The target was an inhibitor I9 domain-containing protein from Agaricomycetes: MSTQSTACIVVFKDHATQDQIDRYAEQINGGGGAVTARYDSVLKGFAATLTASQLQSFQGDDIIQYIEPDQVITIAPPGSDVQ

The starting binder was a 124-residue nanobody: QVQLQESGGGLVQAGGSLRLSCAASGRTFGIIIVGWFRQAPGKEREFVATVTVSSGRTVYADFVKGRFTLSRDNAKNMVYLQMNSLKPEDTAVYYCGALVRDYDGDEYTANEYWGQGTQVTVSS

Predicted structure:
Amino acid sequence: MSTQSTACIVVFKDHATQDQIDRYAEQINGGGGAVTARYDSVLKGFAATLTASQLQSFQGDDIIQYIEPDQVITIAPPGSDVQ
Amino acid sequence: QVQLQESGGGLVQAGGSLRLSCAASGRTFGIIIVGWFRQAPGKEREFVATVTVSSGRTVYADFVKGRFTLSRDNAKNMVYLQMNSLKPEDTAVYYCGALVRDYDGDEYTANEYWGQGTQVTVSS
């Protein structure tokens, strides 16, 4: 079982429908990850924490343009004084 | 929380070049993704180019075909779009857009911010 999840930005291709994107969000929320924010103007996609198996599985899906690890989530914002 | 201001638009002949600039101010340390979008009259806004701040990953729309280059100056909070080999169909209002993490919320969230746009007109 995966005990590690990764904060990611999931970006869909231009032709992805809202129904398709919603299905991914449901899989993530139901499968041990969490969708934390949705985007529908700057990009089609969402921020989510993904399990290792979700991350591996989704990278093979045709409808996904890319998945980008969001390293800022695990480190204090740039320019802040991390104590 | 983030303000975006575009500049560098103008009138140029086909085959020419322009460099667009986007100045970001405010809580810019939260920017996750930033880039350029365009909207021609009577059309929907469309993606042109974006960069993910943490990785430097840059993605371009298919119509760009190597003609545009996105770059950043993090120290000055500037994002640039170098547009070469311009065509009349590139005529549009170009917008800087950003996805920005909201550190003031109760949960980690992100919001979308837009500039006011800069007009690019390419004459034949």

The site on the target comprised strand residues Ile9, Ala37, Tyr39, Ala47 and Gln65 to Pro69, together with loop residues Asp14, Asp40 to Leu43, Asp70 to Val72 and Ser80. It offered hydrophobic and aromatic side chains alongside several acids. Residues were numbered sequentially along each chain, without an antibody numbering scheme. All structures and outcomes here were computed, and none was checked by experiment.

Each round mutated the baseline, the best design up to that point. The first baseline was the starting nanobody, which could not be placed reliably on the target.

Round 1 made Leu99Phe and Tyr113Glu in CDR3, where neither original residue had an assignable contact. The pair was predicted to be neutral and was not kept. Phe99 lay against the target's Tyr39 and Leu43, a reasonable setting for an aromatic ring, while Glu113 found no consistent partner.

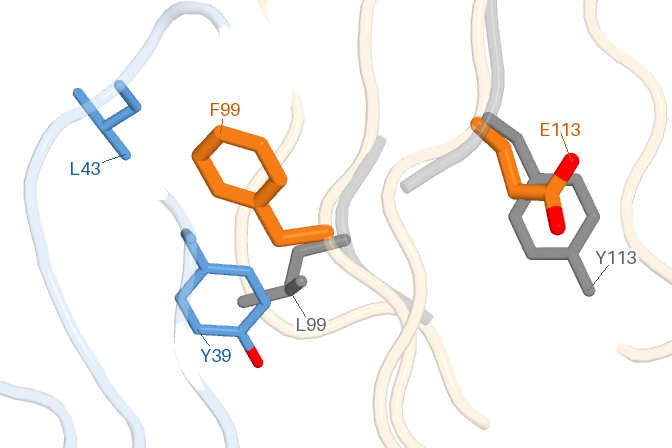
Leu99Phe and Tyr113Glu near target Tyr39 and Leu43, with old side chains in gray, new ones in orange and target residues in blue. In every panel, a dashed line is a polar contact in that particular model; the text follows the consensus of the predictions, so the two can differ.

Round 2 tried Glu112Tyr, replacing a CDR3 acid of unknown contacts with an aromatic ring. It was predicted to diminish binding and was discarded. The binding mode stayed uncertain, leaving no structural explanation.

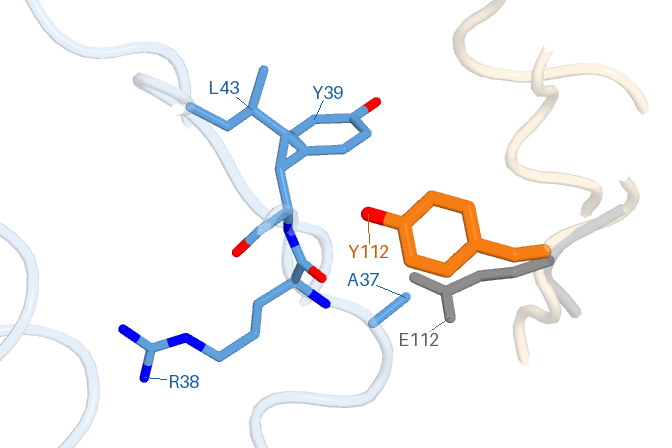
Glu112Tyr near target Ala37, Arg38, Tyr39 and Leu43, with the old binder overlaid on the new pose.

Round 3 combined Ile33Lys in CDR1 with Leu99Gly in CDR3, again without known contacts. This was predicted to be damaging, and the baseline stood. Losing two hydrophobic side chains may have mattered, but no dependable pose emerged to support that reading.

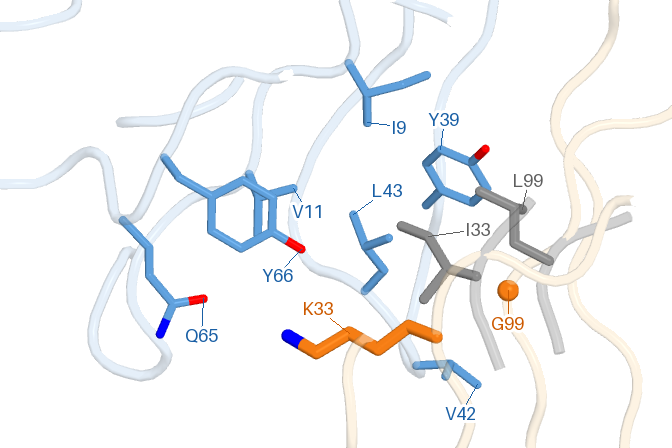
Ile33Lys and Leu99Gly with target residues including Ile9, Tyr39, Leu43 and Tyr66.

Round 4 paired Phe29Asp in CDR1 with Leu99Ile, both at positions whose partners were undefined. The mutations were predicted to be tolerated, without gain, and were set aside. The nanobody's placement remained unresolved.

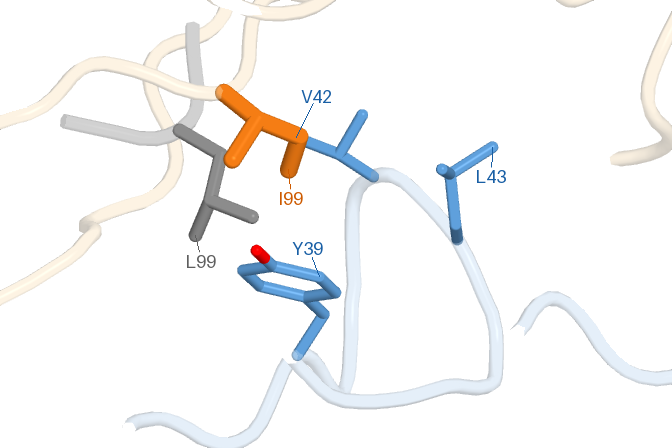
Leu99Ile beside target Tyr39, Val42 and Leu43.

Round 5 made Arg101Lys and Tyr113Asp in CDR3, still with no contacts to go on. Binding was predicted to be about unchanged, so neither was kept. Swapping one base for another and adding an acid left the pose as uncertain as before.

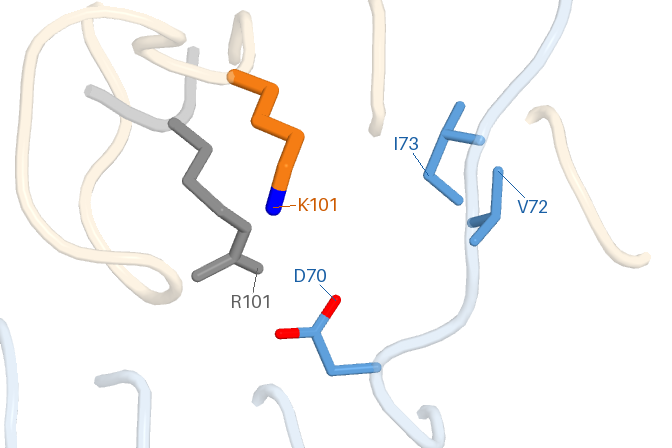
Arg101Lys beside target Asp70, Val72 and Ile73.

Round 6 introduced Thr52Asn in CDR2 and Ala110Asp in CDR3, replacing two small residues with no established partners. Together they were predicted to boost binding greatly, and this design became the baseline. A credible pose now appeared. Asn52 rested against the target's Glu68, while Asp110 packed against Ala37 and Tyr39 and hydrogen-bonded to the tyrosine. A carboxylate can accept a hydrogen bond that alanine's methyl cannot, which may have helped fix CDR3 in place, although the two mutations' contributions could not be separated.

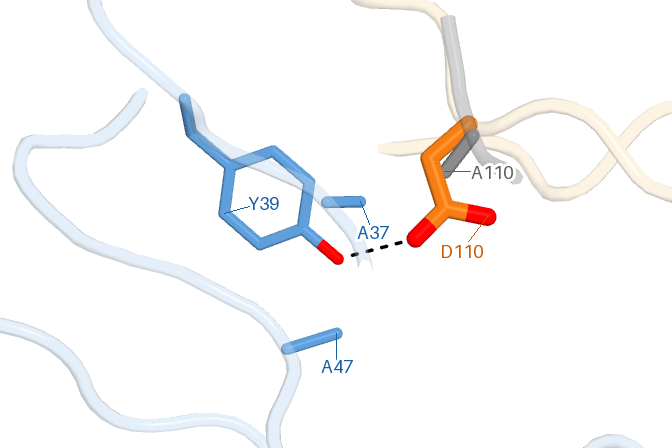
Ala110Asp beside target Ala37, Tyr39 and Ala47.

Round 7 tested Phe29Ser alone, removing a CDR1 ring that lay against the target's Ile75. The mutation was predicted to be beneficial and was carried forward. Ser29 made no lasting contact, so the interface did not account for the gain. The smaller residue may have let the loop settle more favorably.

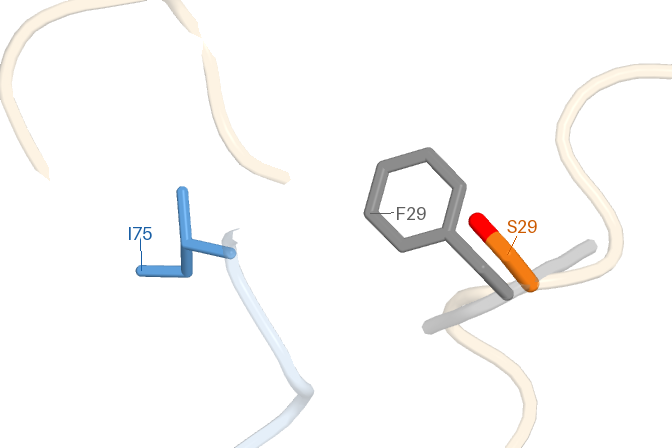
Phe29Ser near target Ile75.

Round 8 made Thr50Val in CDR2, where the threonine hydrogen-bonded to the target's Tyr66. The predicted effect was neutral, and threonine was retained. Val50, similar in shape but lacking the hydroxyl, packed against Tyr66 instead. Elsewhere, binder Asn52 gained a hydrogen bond to Glu68 and binder Tyr103 met Pro77. These contacts may have offset the lost bond.

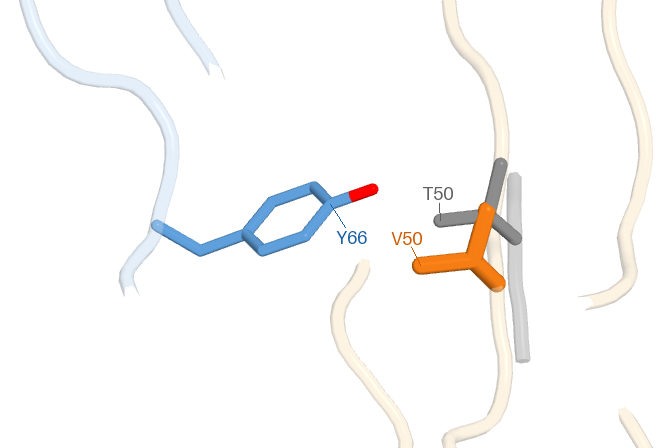
Thr50Val beside target Tyr66.

Round 9 combined Asp110Leu and Glu112Gly. Asp110 had contacted the target's Ala37 and hydrogen-bonded to Tyr39. Glu112 had packed against Tyr39, Ser41 and Val42 and hydrogen-bonded to the backbone of Asp40, Ser41, Val42 and Leu43, despite the nearby negative charge of Asp40. The pair was predicted to be severely deleterious and was rejected. Leu110 preserved the packing without the hydrogen bond, and Gly112 only grazed Ser41 and Val42. The nanobody shifted, its Ile33 leaving target Ile9 for Leu43 and its Trp114 losing its packing on Ser41. Removing both carboxylates probably released CDR3's polar anchors, in unknown shares.

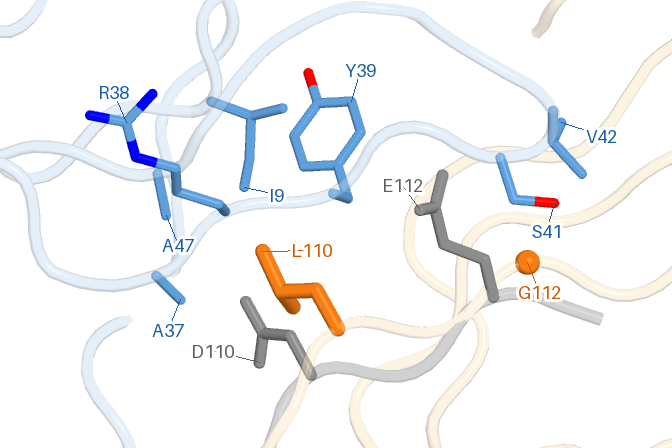
Asp110Leu and Glu112Gly with target residues including Ala37, Tyr39, Ser41 and Val42.

Round 10 made Ile33Tyr and Glu112Asp. Ile33 had packed against the target's Ile9, and Glu112 had held the backbone of the Asp40 to Leu43 loop. The combination was predicted to diminish binding and was dropped. Tyr33 touched Ile9 and Leu43 and hydrogen-bonded to Glu68. Asp112 touched Val42 and remained near Asp40, but made none of the backbone bonds. The pose moved, adding CDR2 contacts while framework Phe47 lost target Asp14 and Gln65. Aspartate, one methylene shorter, may have kept the repulsion without reaching the backbone, though the bulky tyrosine could also have displaced the binder.

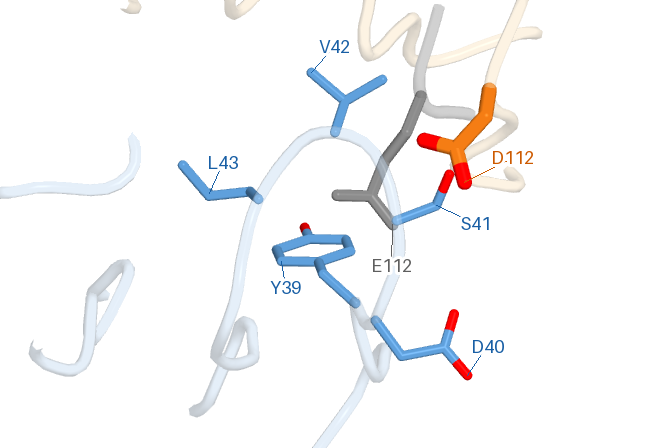
Glu112Asp beside the target stretch from Tyr39 to Leu43.

Round 11 tried Gly30Thr at a CDR1 position with no persistent target contact. It was predicted to be tolerated but offered no advantage, so glycine stayed. Thr30 was likewise unengaged, suggesting room for a small side chain but little for it to do.

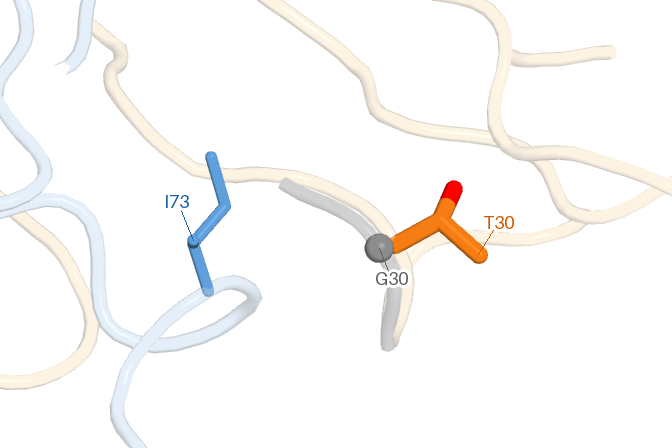
Gly30Thr near target Ile73.

Round 12 made Tyr108Lys, replacing a CDR3 ring that packed against the target's Ile75. The prediction was neutral, and the baseline was unchanged. Lys108 had no regular partner, so the ring's contact apparently contributed little.

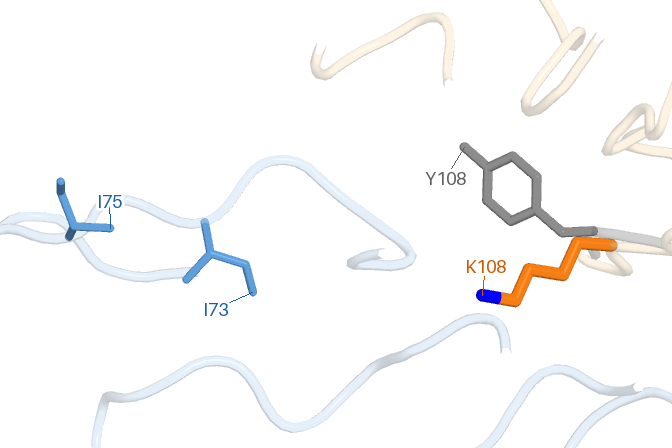
Tyr108Lys near target Ile73 and Ile75.

Round 13 introduced Val53Trp in CDR2 and Asp104Tyr in CDR3, neither of which replaced a residue in stable contact with the target. The pair was predicted to be advantageous and entered the baseline. Neither new ring engaged the target, but the pose adjusted and binder Asn52 formed a hydrogen bond to Glu68. That bond had also appeared in rounds 8 and 10 without a net gain, so it was an incomplete explanation. Altered loop shape, or one less negative charge facing an acidic target, may have helped.

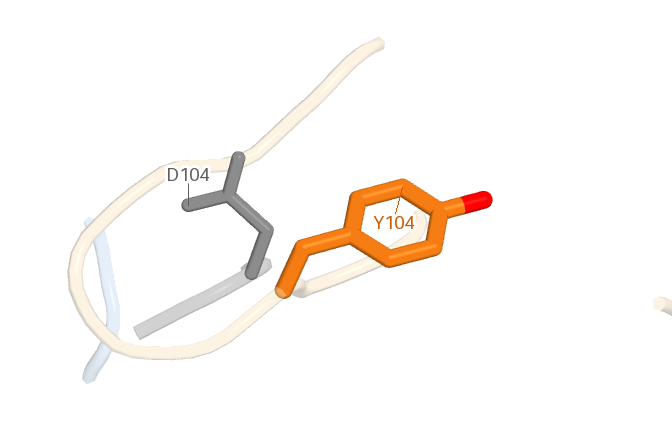
Asp104Tyr, with no target residue close enough to be drawn.

Round 14 tested Ile33Pro alone, at the CDR1 residue that packed against the target's Ile9. It was predicted to be highly damaging and was not adopted. Pro33 contacted Leu43 instead, and the nanobody shifted. Binder Ser55, Arg57 and Val59 gained contacts with Glu68, Tyr66 and Gln65, respectively, while Phe47 lost its backbone hydrogen bond to Asp14 and its packing on Gln65. Isoleucine's reach to Ile9 probably helped set the orientation, although proline could also have distorted the backbone.

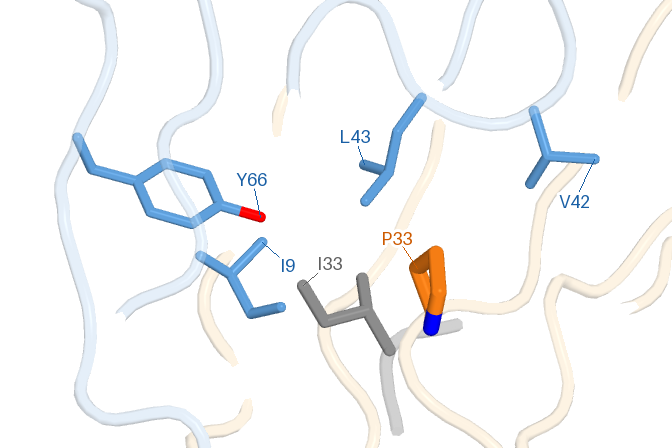
Ile33Pro among target Ile9, Val42, Leu43 and Tyr66.

Round 15 made Arg57Tyr in CDR2, where the arginine lay against the target's Glu68 and formed a salt bridge with it. Little change in binding was predicted, and arginine remained. Tyr57 merely brushed Glu68. The salt bridge thus seemed dispensable, perhaps because water competes well for exposed charges.

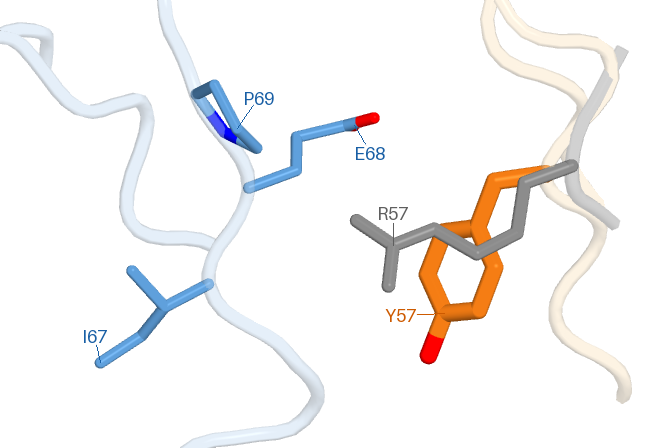
Arg57Tyr beside target Ile67, Glu68 and Pro69.

Round 16 combined Ser29Gly with Ile33Val. Ser29 had no fixed partner, whereas Ile33 met the target's Ile9. The mutations were predicted to diminish binding sharply and were discarded. Gly29 stayed unengaged, Val33 moved to Leu43, and the pose changed as it had with proline, with the same Phe47 losses. The resemblance suggested that even one missing carbon at position 33 mattered, though added flexibility from glycine could not be excluded.

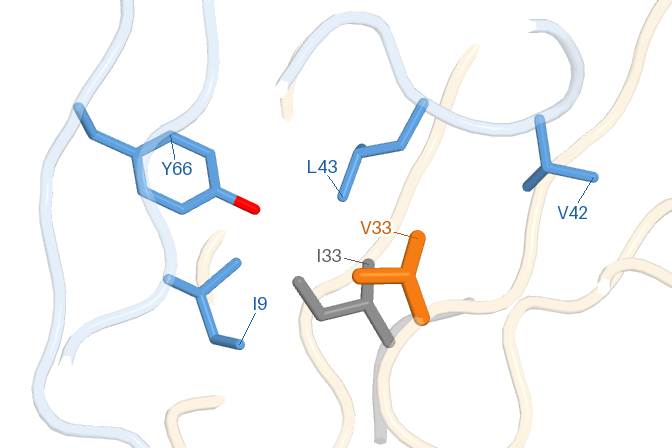
Ile33Val among target Ile9, Val42, Leu43 and Tyr66.

Round 17 paired Ile33Thr with Tyr113Trp. Ile33 packed against the target's Ile9, and Tyr113 only skimmed Val42. A strongly deleterious effect was predicted, and the baseline stood. Trp113 had no consistent contact, while Thr33 settled on Leu43. The binder again shifted and lost Phe47's contacts with Asp14 and Gln65, despite new ones from Ile32, Ser55 and Arg57. The recurring pattern pointed to the shorter side chain at 33, although the tryptophan was not tested separately.

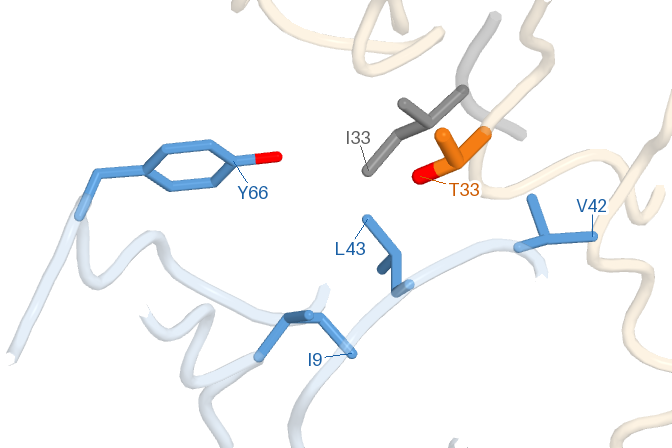
Ile33Thr among target Ile9, Val42, Leu43 and Tyr66.

Round 18 made Ser29Ala and Leu99Lys. Ser29 was unengaged, while Leu99 nestled against the target's Ile9, Tyr39 and Leu43. The pair was predicted to be very damaging and was rejected. The nanobody could no longer be placed reliably, so no new contacts could be assigned. Putting a charge into that hydrophobic patch was the likelier cause, but Ser29Ala was not ruled out.

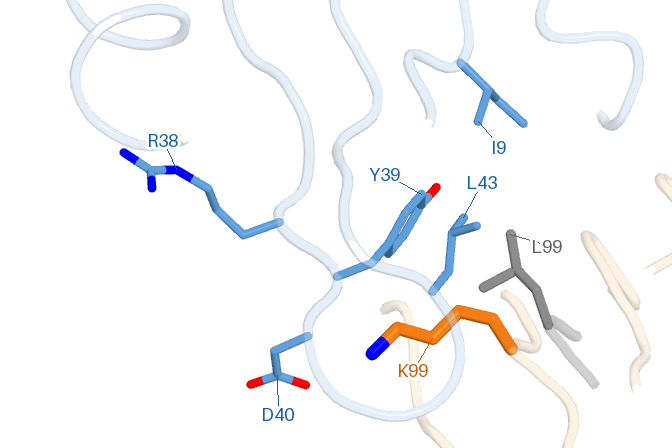
Leu99Lys with target residues including Ile9, Tyr39 and Leu43.

Round 19 tried Ser54Gly in CDR2, where the serine made only glancing contact with the target's Gln71. It was predicted to be neutral and was not kept. Gly54 had no lasting contact, consistent with a position at the margin of the interface.

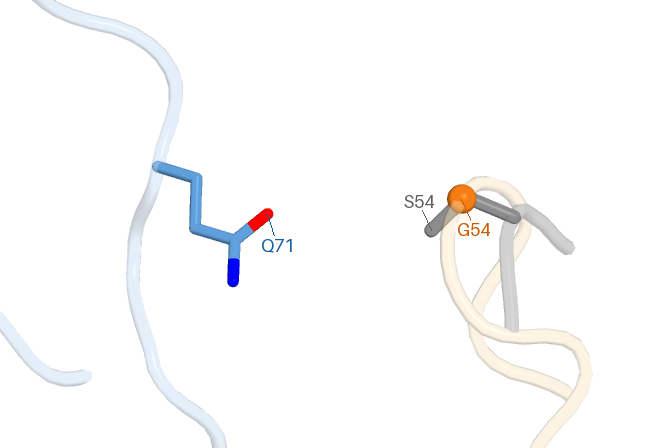
Ser54Gly near target Gln71.

The best design overall came from round 13 and carried Phe29Ser, Thr52Asn, Val53Trp, Asp104Tyr and Ala110Asp. It was predicted to bind far better than the start, with a confidently modelled interface. Its sequence was: QVQLQESGGGLVQAGGSLRLSCAASGRTSGIIIVGWFRQAPGKEREFVATVNWSSGRTVYADFVKGRFTLSRDNAKNMVYLQMNSLKPEDTAVYYCGALVRDYYGDEYTDNEYWGQGTQVTVSS

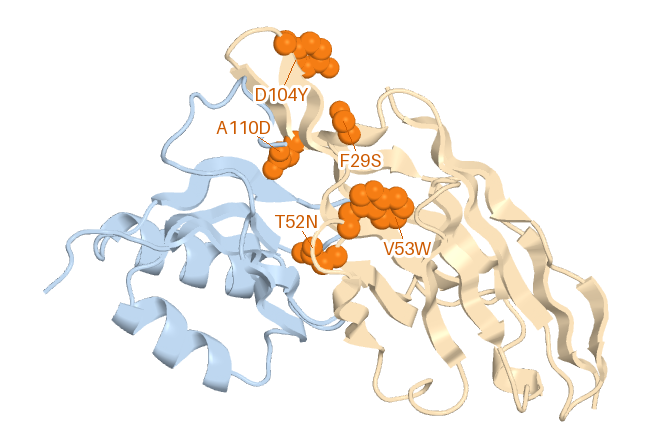
The final complex, with the target in pale blue, the binder in pale orange and side chains that differ from the start as orange spheres.

The predictions favored a hydrophobic center flanked by precisely placed polar groups. The target's Ile9, Tyr39 and Leu43 suited an uncharged, hydrophobic side chain such as binder Leu99, with Ile32 and Ile33 also covering Ile9. Position 33 favored isoleucine: every design that replaced it fared worse, though only proline was tried alone. Beside this patch, the models favored Asp110 hydrogen-bonding to target Tyr39 and a full-length glutamate at 112 reaching the backbone of Asp40 to Leu43. Framework Phe37 and Trp114 added packing on target Val42.

Along the rest of the site, binder Phe47 contacted target Asp14, Gln65 and Tyr66, Val59 packed on Tyr66, Asn52 hydrogen-bonded to Glu68, and Arg101 formed a salt bridge with Asp70, although none of these was tested alone. Binder positions 30, 50, 54, 57 and 108 accepted the substitutions tried, and serine was preferred to phenylalanine at 29. The predictions argued against shrinking Ile33, putting a charge at 99, and shortening Glu112 or removing the acids at 110 and 112, and they favored preserving the pose over gaining contacts in a shifted one.